The starting design was a nanobody of 117 residues, and it had no settled way of sitting on its target, a bacterial four helix bundle protein. Every statement about binding here rests on computed structures and outcomes, with nothing measured by experiment.

Target sequence: MENDRKKFKAEFKNKIYRWVLNLLKFIDGLPKDSISRNLGNQLIRSGTSILANYVEAHFSNSRKDFAYYFRTALRSANESKVWLALLRDMGRSKKETINILLKELQEIAAILASSLITIKNRR

Starting nanobody: QLQLVESGGGLVQAGGSLRLSCTASGSAYAMGWFRQGPGKEREFVAVIMGDGSSTYYVDSVKGRFTISRDNAKNTLYLQMNSLKSEDTAVYYCAALSLGDIFWDAYWGKGTRVTVSS

A model of the two together, with the target as the first chain:
Amino acid sequence: MENDRKKFKAEFKNKIYRWVLNLLKFIDGLPKDSISRNLGNQLIRSGTSILANYVEAHFSNSRKDFAYYFRTALRSANESKVWLALLRDMGRSKKETINILLKELQEIAAILASSLITIKNRR
Amino acid sequence: QLQLVESGGGLVQAGGSLRLSCTASGSAYAMGWFRQGPGKEREFVAVIMGDGSSTYYVDSVKGRFTISRDNAKNTLYLQMNSLKSEDTAVYYCAALSLGDIFWDAYWGKGTRVTVSS
Repeated sequence: MENDRKKFKAEFKNKIYRWVLNLLKFIDGLPKDSISRNLGNQLIRSGTSILANYVEAHFSNSRKDFAYYFRTALRSANESKVWLALLRDMGRSKKETINILLKELQEIAAILASSLITIKNRR
Repeated sequence: QLQLVESGGGLVQAGGSLRLSCTASGSAYAMGWFRQGPGKEREFVAVIMGDGSSTYYVDSVKGRFTISRDNAKNTLYLQMNSLKSEDTAVYYCAALSLGDIFWDAYWGKGTRVTVSS
């Protein structure tokens, strides 16, 4: 139903938004050493890019642009996964906090992938 | 060109189980199951990431369906338990993979699942 699709879009947007806020709070608490600052800066860019591209997709006027924005959001999610894994494995923060962020990020990525598959079906 | 071939569809009584398989001609970034019931649009059922790290399901099948994959055999599975009449549909295997330049979606021809009451 049309109403169910609007509700899902709003809920998923909110899921991404809350994840980004939690990510930024996590980055704010990182150590001040050069590695943590550099990876934190990469994470700000890649993490906020997920939300920005998801929002841009819903303002697009063509299926090609819509698919481009979803693809870009998915690539940004994968990049964020790499930076988070590096921070965890280098011991720059509590593993529990990073693993929570990673788990939710992986779910966001799966949803983006399923949406991209759906978009390509419509030719 | 990634090719996908589904199998395992059939007739089953409500409450029963069925296992769908999808063999892919190569690897994919993500693979999933979609279904199209009579007179309905094709809808998402489940997706699994290529490394198996994450799955996602439509709410109506959570706890009843399990998606999995065997990367060595390039095979995707859907274990369907506690089947209901509303699960009656043609089930399509789909994959997201790198095409010529950009990500492309690939689809199988579908396998029919009929759940009788």

Residues are numbered straight along each chain, without an antibody numbering scheme. Each trial made one swap in the working design, the best nanobody up to that point, and was compared with it.

## Trial 1: Leucine at position 105

Swapping A to L at position 105, in the nanobody's third binding loop (CDR3), was expected to hurt. Leucine offered more hydrophobic surface than alanine, but neither version could be placed reliably on the target, so no contact explained the difference.

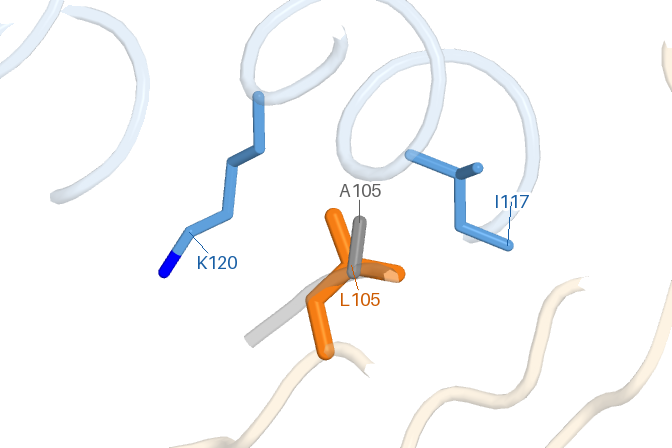
A to L at position 105, with the old side chain in gray, the new one in orange, and target residues I117 and K120 in blue. Here and below, any dashes link polar atoms that lie close in one sampled model; the text counts only contacts that most of the models share.

## Trial 2: Leucine at position 103

With W to L at position 103, also in CDR3, the nanobody was predicted to bind worse. The swap gave up a broad aromatic ring and a hydrogen bond donor. The pose was uncertain both before and after, leaving it unclear whether either feature mattered.

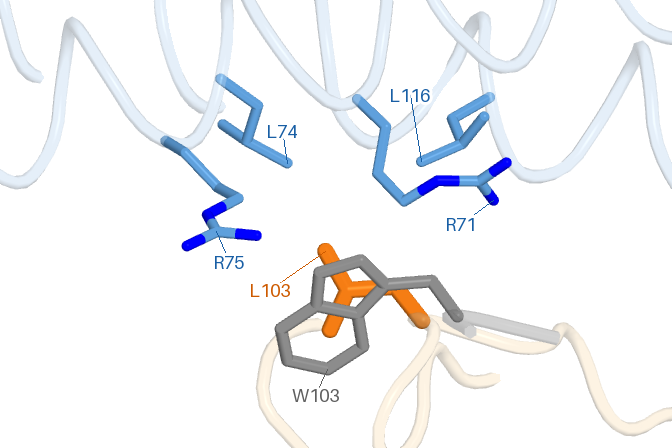
W to L at position 103, with target residues R71, L74, R75 and L116.

## Trial 3: Tryptophan at position 105

A to W at position 105 was also expected to hurt. Replacing a methyl group with the largest side chain left the nanobody without a dependable position on the target, and there were no contacts to compare.

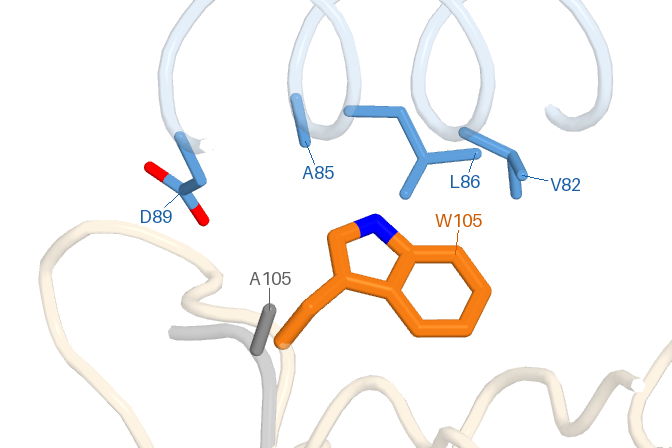
A to W at position 105, with the old binder laid onto the new pose beside target residues V82, A85, L86 and D89.

## Trial 4: Lysine at position 56

Predicted binding worsened with Y to K at position 56, at the far edge of the second binding loop (CDR2). A flexible, positively charged chain replaced a flat ring, but with both poses unresolved, the cause could not be traced. The starting sequence remained the working design.

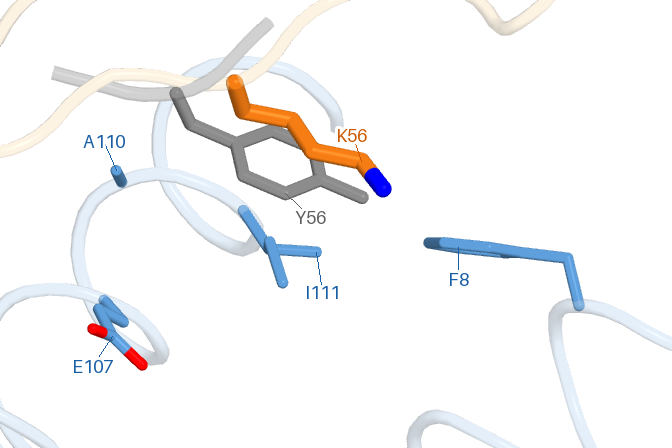
Y to K at position 56, with target residues F8, E107, A110 and I111.

## Trial 5: Aspartate at position 102

The variant with F to D at position 102, in CDR3, was predicted to bind better. With phenylalanine the nanobody had no reliable pose, whereas the aspartate lay against target R71 and formed a salt bridge with it. Pairing opposite charges probably helped fix the loop at one spot, since a salt bridge is more selective about its partner than a hydrophobic ring is. The swap was carried forward.

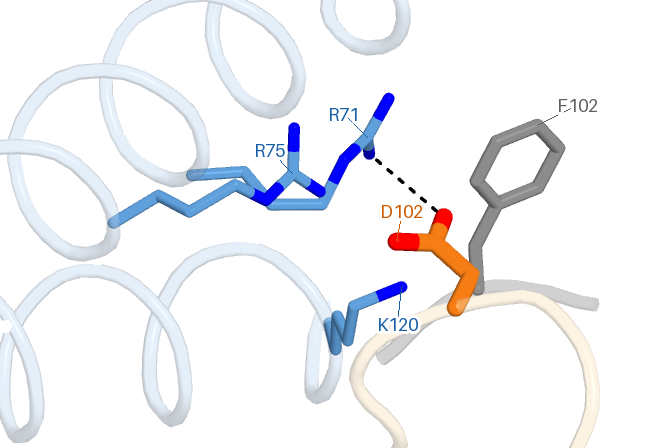
F to D at position 102, with target residues R71, R75 and K120.

## Trial 6: Serine at position 50

G to S at position 50, in CDR2, was expected to help, and it joined the working design. Neither residue kept a steady contact with the target, but other contacts shifted. Binder M49 gained packing against target A113, and binder S54 gained a hydrogen bond to target Q106. Meanwhile, binder R42 and S53 stopped packing against target N121 and Q106, respectively. Serine allows fewer backbone shapes than glycine, so it may have acted indirectly by steadying the loop.

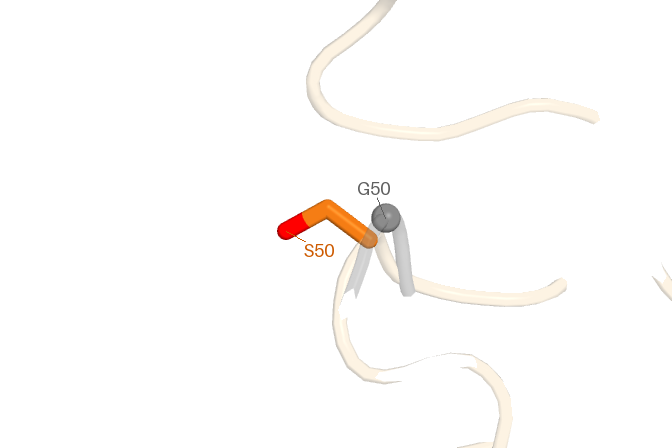
G to S at position 50, with no target residue near enough to be drawn.

## Trial 7: Proline at position 98

Changing L to P at position 98, in CDR3, gave a nanobody predicted to bind worse. Neither leucine nor proline touched the target consistently, so the contacts offered no explanation. Proline restricts the backbone, which may have been awkward for the loop in this design. Leucine stayed.

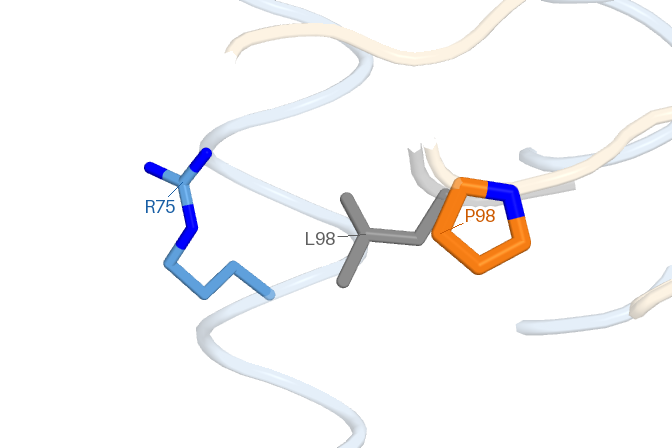
L to P at position 98, with target residue R75.

## Trial 8: Leucine at position 51

D to L at position 51, in CDR2, was expected to hurt badly. The aspartate had only grazed target Q106, while the leucine made a backbone hydrogen bond to it, so the contacts did not account for the loss. Aspartate often suits tight, water-exposed turns, and a hydrophobic replacement may have unsettled this loop. The swap was dropped.

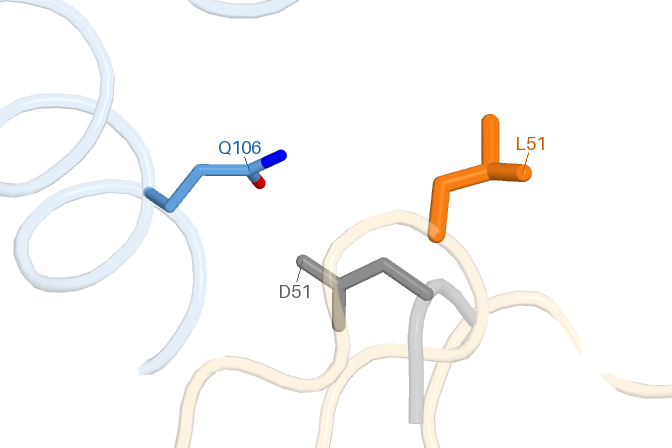
D to L at position 51, with target residue Q106.

## Trial 9: Tryptophan at position 105

A to W at position 105, now in a nanobody carrying S50 and D102, made predicted binding far worse. Alanine had rested against target I117 and K120, and with tryptophan the nanobody lost its defined pose. The double ring was probably too large for the space beside that helix.

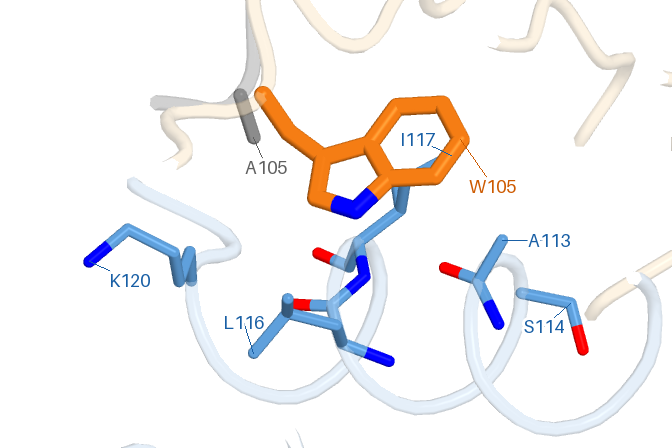
A to W at position 105, with the variant laid onto the earlier design's pose beside target residues A113, S114, L116, I117 and K120.

## Trial 10: Leucine at position 105

On its second appearance, A to L at position 105 was expected to help. Leucine met the same target residues as alanine, I117 and K120, and plausibly fitted more fully against the isoleucine and the hydrocarbon stem of the lysine.

Nearby, binder W103 gained a hydrogen bond to the backbone of target R71 and packing against target R75. Elsewhere, the hydrogen bonds from binder Y29 to target N78 and from binder S54 to target Q106 disappeared, as did the contact of binder M49 with target A113. The swap was kept. Its opposite outcome in trial 1 suggested that the extra bulk paid off only once the nanobody had a settled position.

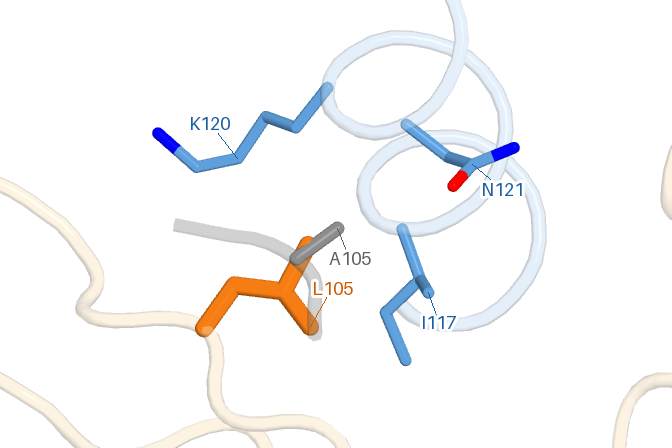
A to L at position 105, with target residues I117, K120 and N121.

## Trial 11: Proline at position 98

When L to P at position 98 was repeated, the nanobody was predicted to bind better. By now leucine leaned on target R75, whereas proline made no lasting contact, and binder V47 also lost its packing against target S114. These losses did not explain the gain.

The only sequence difference from trial 7 was leucine at position 105, so proline's rigidity may have suited the loop shape that came with it. Proline entered the working design.

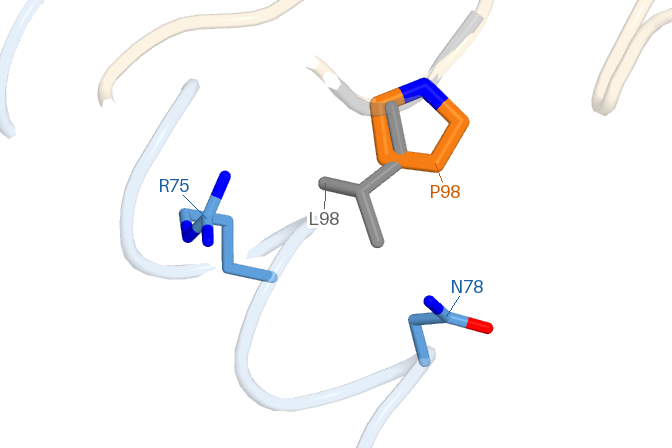
L to P at position 98, with target residues R75 and N78.

## Trial 12: Leucine at position 56

A large drop in predicted binding followed Y to L at position 56. Tyrosine had lain against target F8 and I111, and the leucine variant could not be placed with confidence. Hydrophobic character alone seemed insufficient: this patch probably favored the reach and flat face of an aromatic ring. Tyrosine was retained.

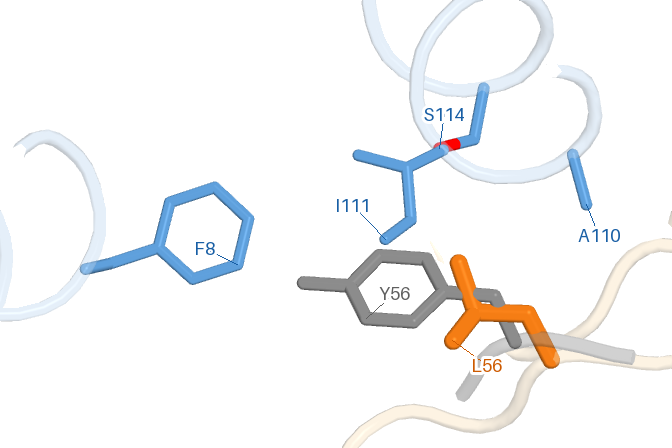
Y to L at position 56, with target residues F8, A110, I111 and S114.

## Trial 13: Tryptophan at position 105

L to W at position 105 was expected to hurt severely. Leucine's packing against target I117 and K120 gave way to an unresolved pose. Tryptophan had now fared worse in three backgrounds, consistent with a space that could take leucine but not a wide, rigid ring system.

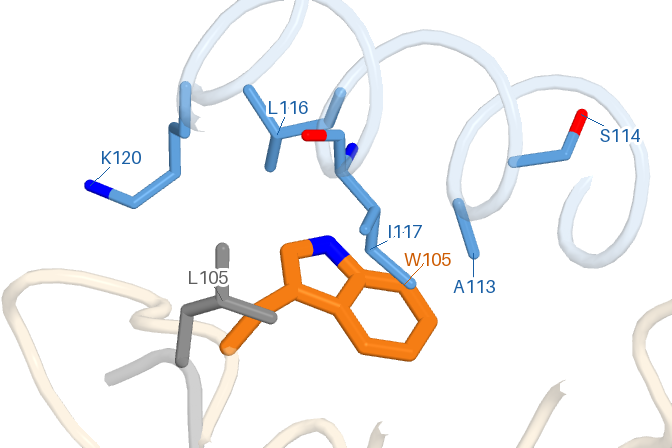
L to W at position 105, with the variant laid onto the earlier design's pose beside target residues A113, S114, L116, I117 and K120.

## Trial 14: Glutamate at position 53

S to E at position 53, in CDR2, left predicted binding about the same. Serine had formed a hydrogen bond with target K103. Glutamate, despite its complementary charge, found no steady partner, and binder S54 lost its own bond to K103 as well. Those bonds apparently contributed little, as is common when a flexible lysine can interact with water instead. The working design kept serine.

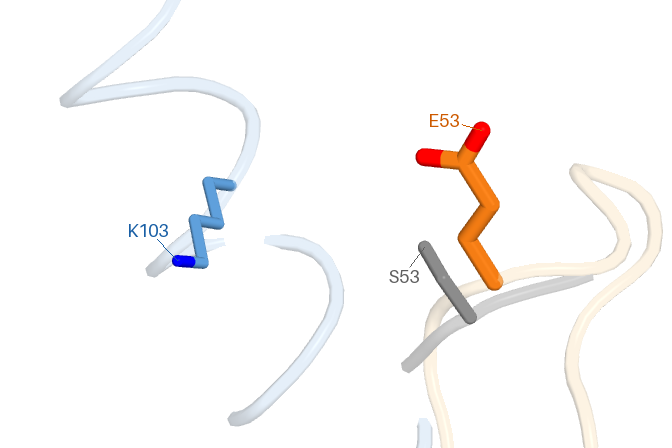
S to E at position 53, with target residue K103.

## Trial 15: Aspartate at position 54

With S to D at position 54, the nanobody was predicted to bind far worse. Serine had bonded to target K103 and nestled against target Q106, while aspartate left no reliable pose. The K103 bond had seemed dispensable in trial 14, so its loss was an unlikely cause. More plausibly, the larger, charged group fitted poorly against Q106 or was repelled by nearby target E107.

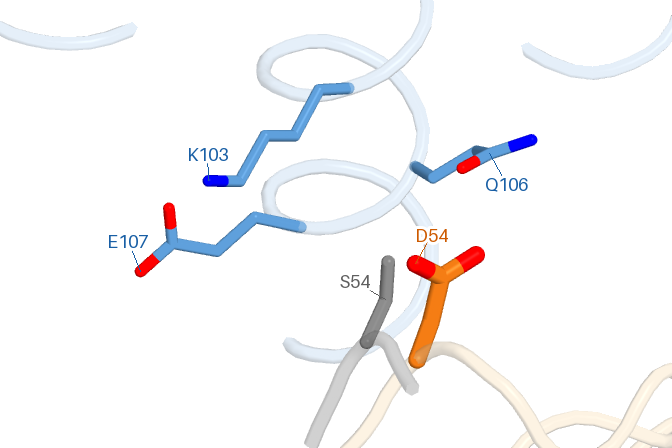
S to D at position 54, with target residues K103, Q106 and E107.

## Trial 16: Histidine at position 49

M to H at position 49, near the start of CDR2, was expected to hurt greatly. Methionine had covered target A109 and A110, and with histidine the placement became uncertain. Adjacent alanines present a shallow, nonpolar surface on a helix, which a pliable methionine probably matched better than a stiff, polar ring.

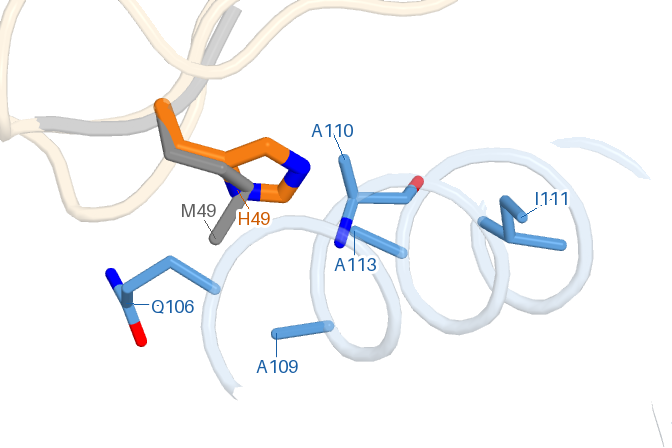
M to H at position 49, with the variant laid onto the earlier design's pose beside target residues Q106, A109, A110, I111 and A113.

## Trial 17: Leucine at position 29

Swapping Y to L at position 29, in the first binding loop (CDR1), made predicted binding much worse. Tyrosine had pressed against target L74 and N78, but the leucine variant had no clear pose. A ring with a polar tip may have suited this mixed surface, which the shorter, wholly nonpolar leucine might not span.

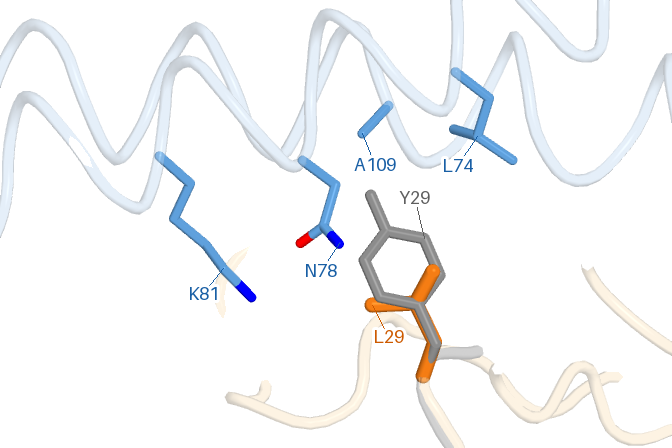
Y to L at position 29, with the variant laid onto the earlier design's pose beside target residues L74, N78, K81 and A109.

## Trial 18: Isoleucine at position 102

The variant with D to I at position 102 was predicted to bind far worse. In the working design, aspartate lay against target R71 and formed salt bridges with both R71 and target K120. Isoleucine could pair with neither charge and, like the original phenylalanine, left the pose unresolved. Together these results pointed to the negative charge as an anchor.

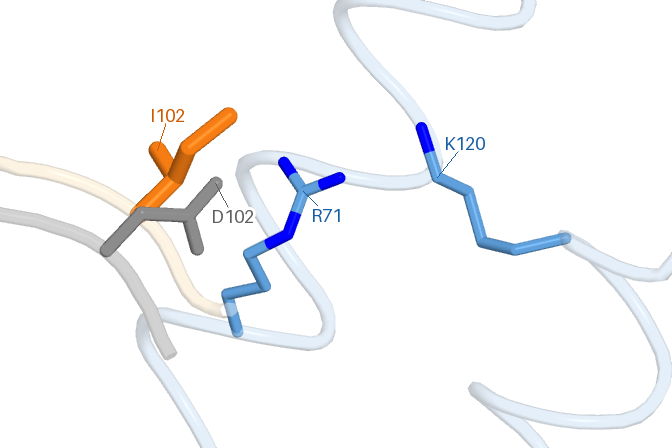
D to I at position 102, with target residues R71 and K120.

## The best design and what the target wants

The best of the series was the working design from trial 11, which was predicted to bind far better than the start and had a confidently modelled interface. It carried G to S at position 50, L to P at position 98, F to D at position 102 and A to L at position 105.

Final nanobody: QLQLVESGGGLVQAGGSLRLSCTASGSAYAMGWFRQGPGKEREFVAVIMSDGSSTYYVDSVKGRFTISRDNAKNTLYLQMNSLKSEDTAVYYCAALSPGDIDWDLYWGKGTRVTVSS

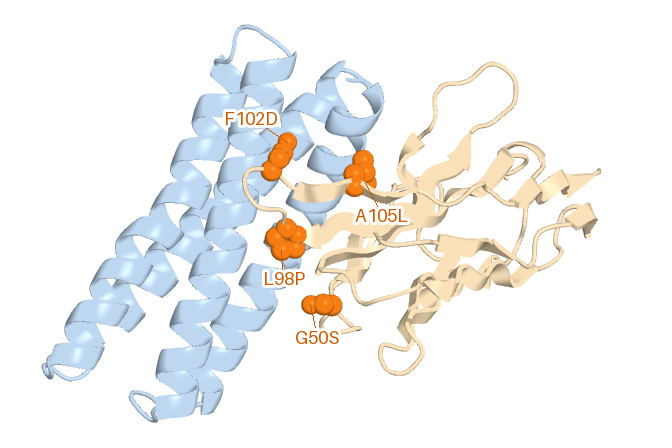
The whole final complex, with the target in pale blue, the binder in pale orange, and side chains that differ from the start as orange spheres.

This nanobody lay mainly across two target helices, one bearing R71 to N78 and the other K103 to R122. Binder W103 spanned them, touching target R71, L74, R75 and L116 and making a backbone hydrogen bond to K120. Binder F34, L96, L105 and W107 gathered around target I117, while binder E41 formed a salt bridge with target R122.

Above all, the predictions favored an acidic anchor amid well-fitted hydrophobic side chains. On the binder, that meant aspartate at 102 between target R71 and K120, tryptophan at 103 beside it, and a medium-sized leucine at 105 against target I117. They also favored tyrosine at 29 for target L74 and N78, tyrosine at 56 for target F8 and I111, flexible methionine at 49 over the target's paired alanines, and small, neutral serine at 54. Serine at 50, aspartate at 51 and proline at 98 were preferred despite little or no target contact, perhaps for loop shape, while position 53 tolerated glutamate.

The predictions disfavored hydrophobic residues at binder position 102, tryptophan at 105, histidine at 49, aspartate at 54, and leucine at 29, 51, 56 or 103, although 103 was tested only in the unsettled starting design. Some preferences depended on context: leucine at 105 was expected to help only with S50 and D102 present, and proline at 98 only after that leucine was in place.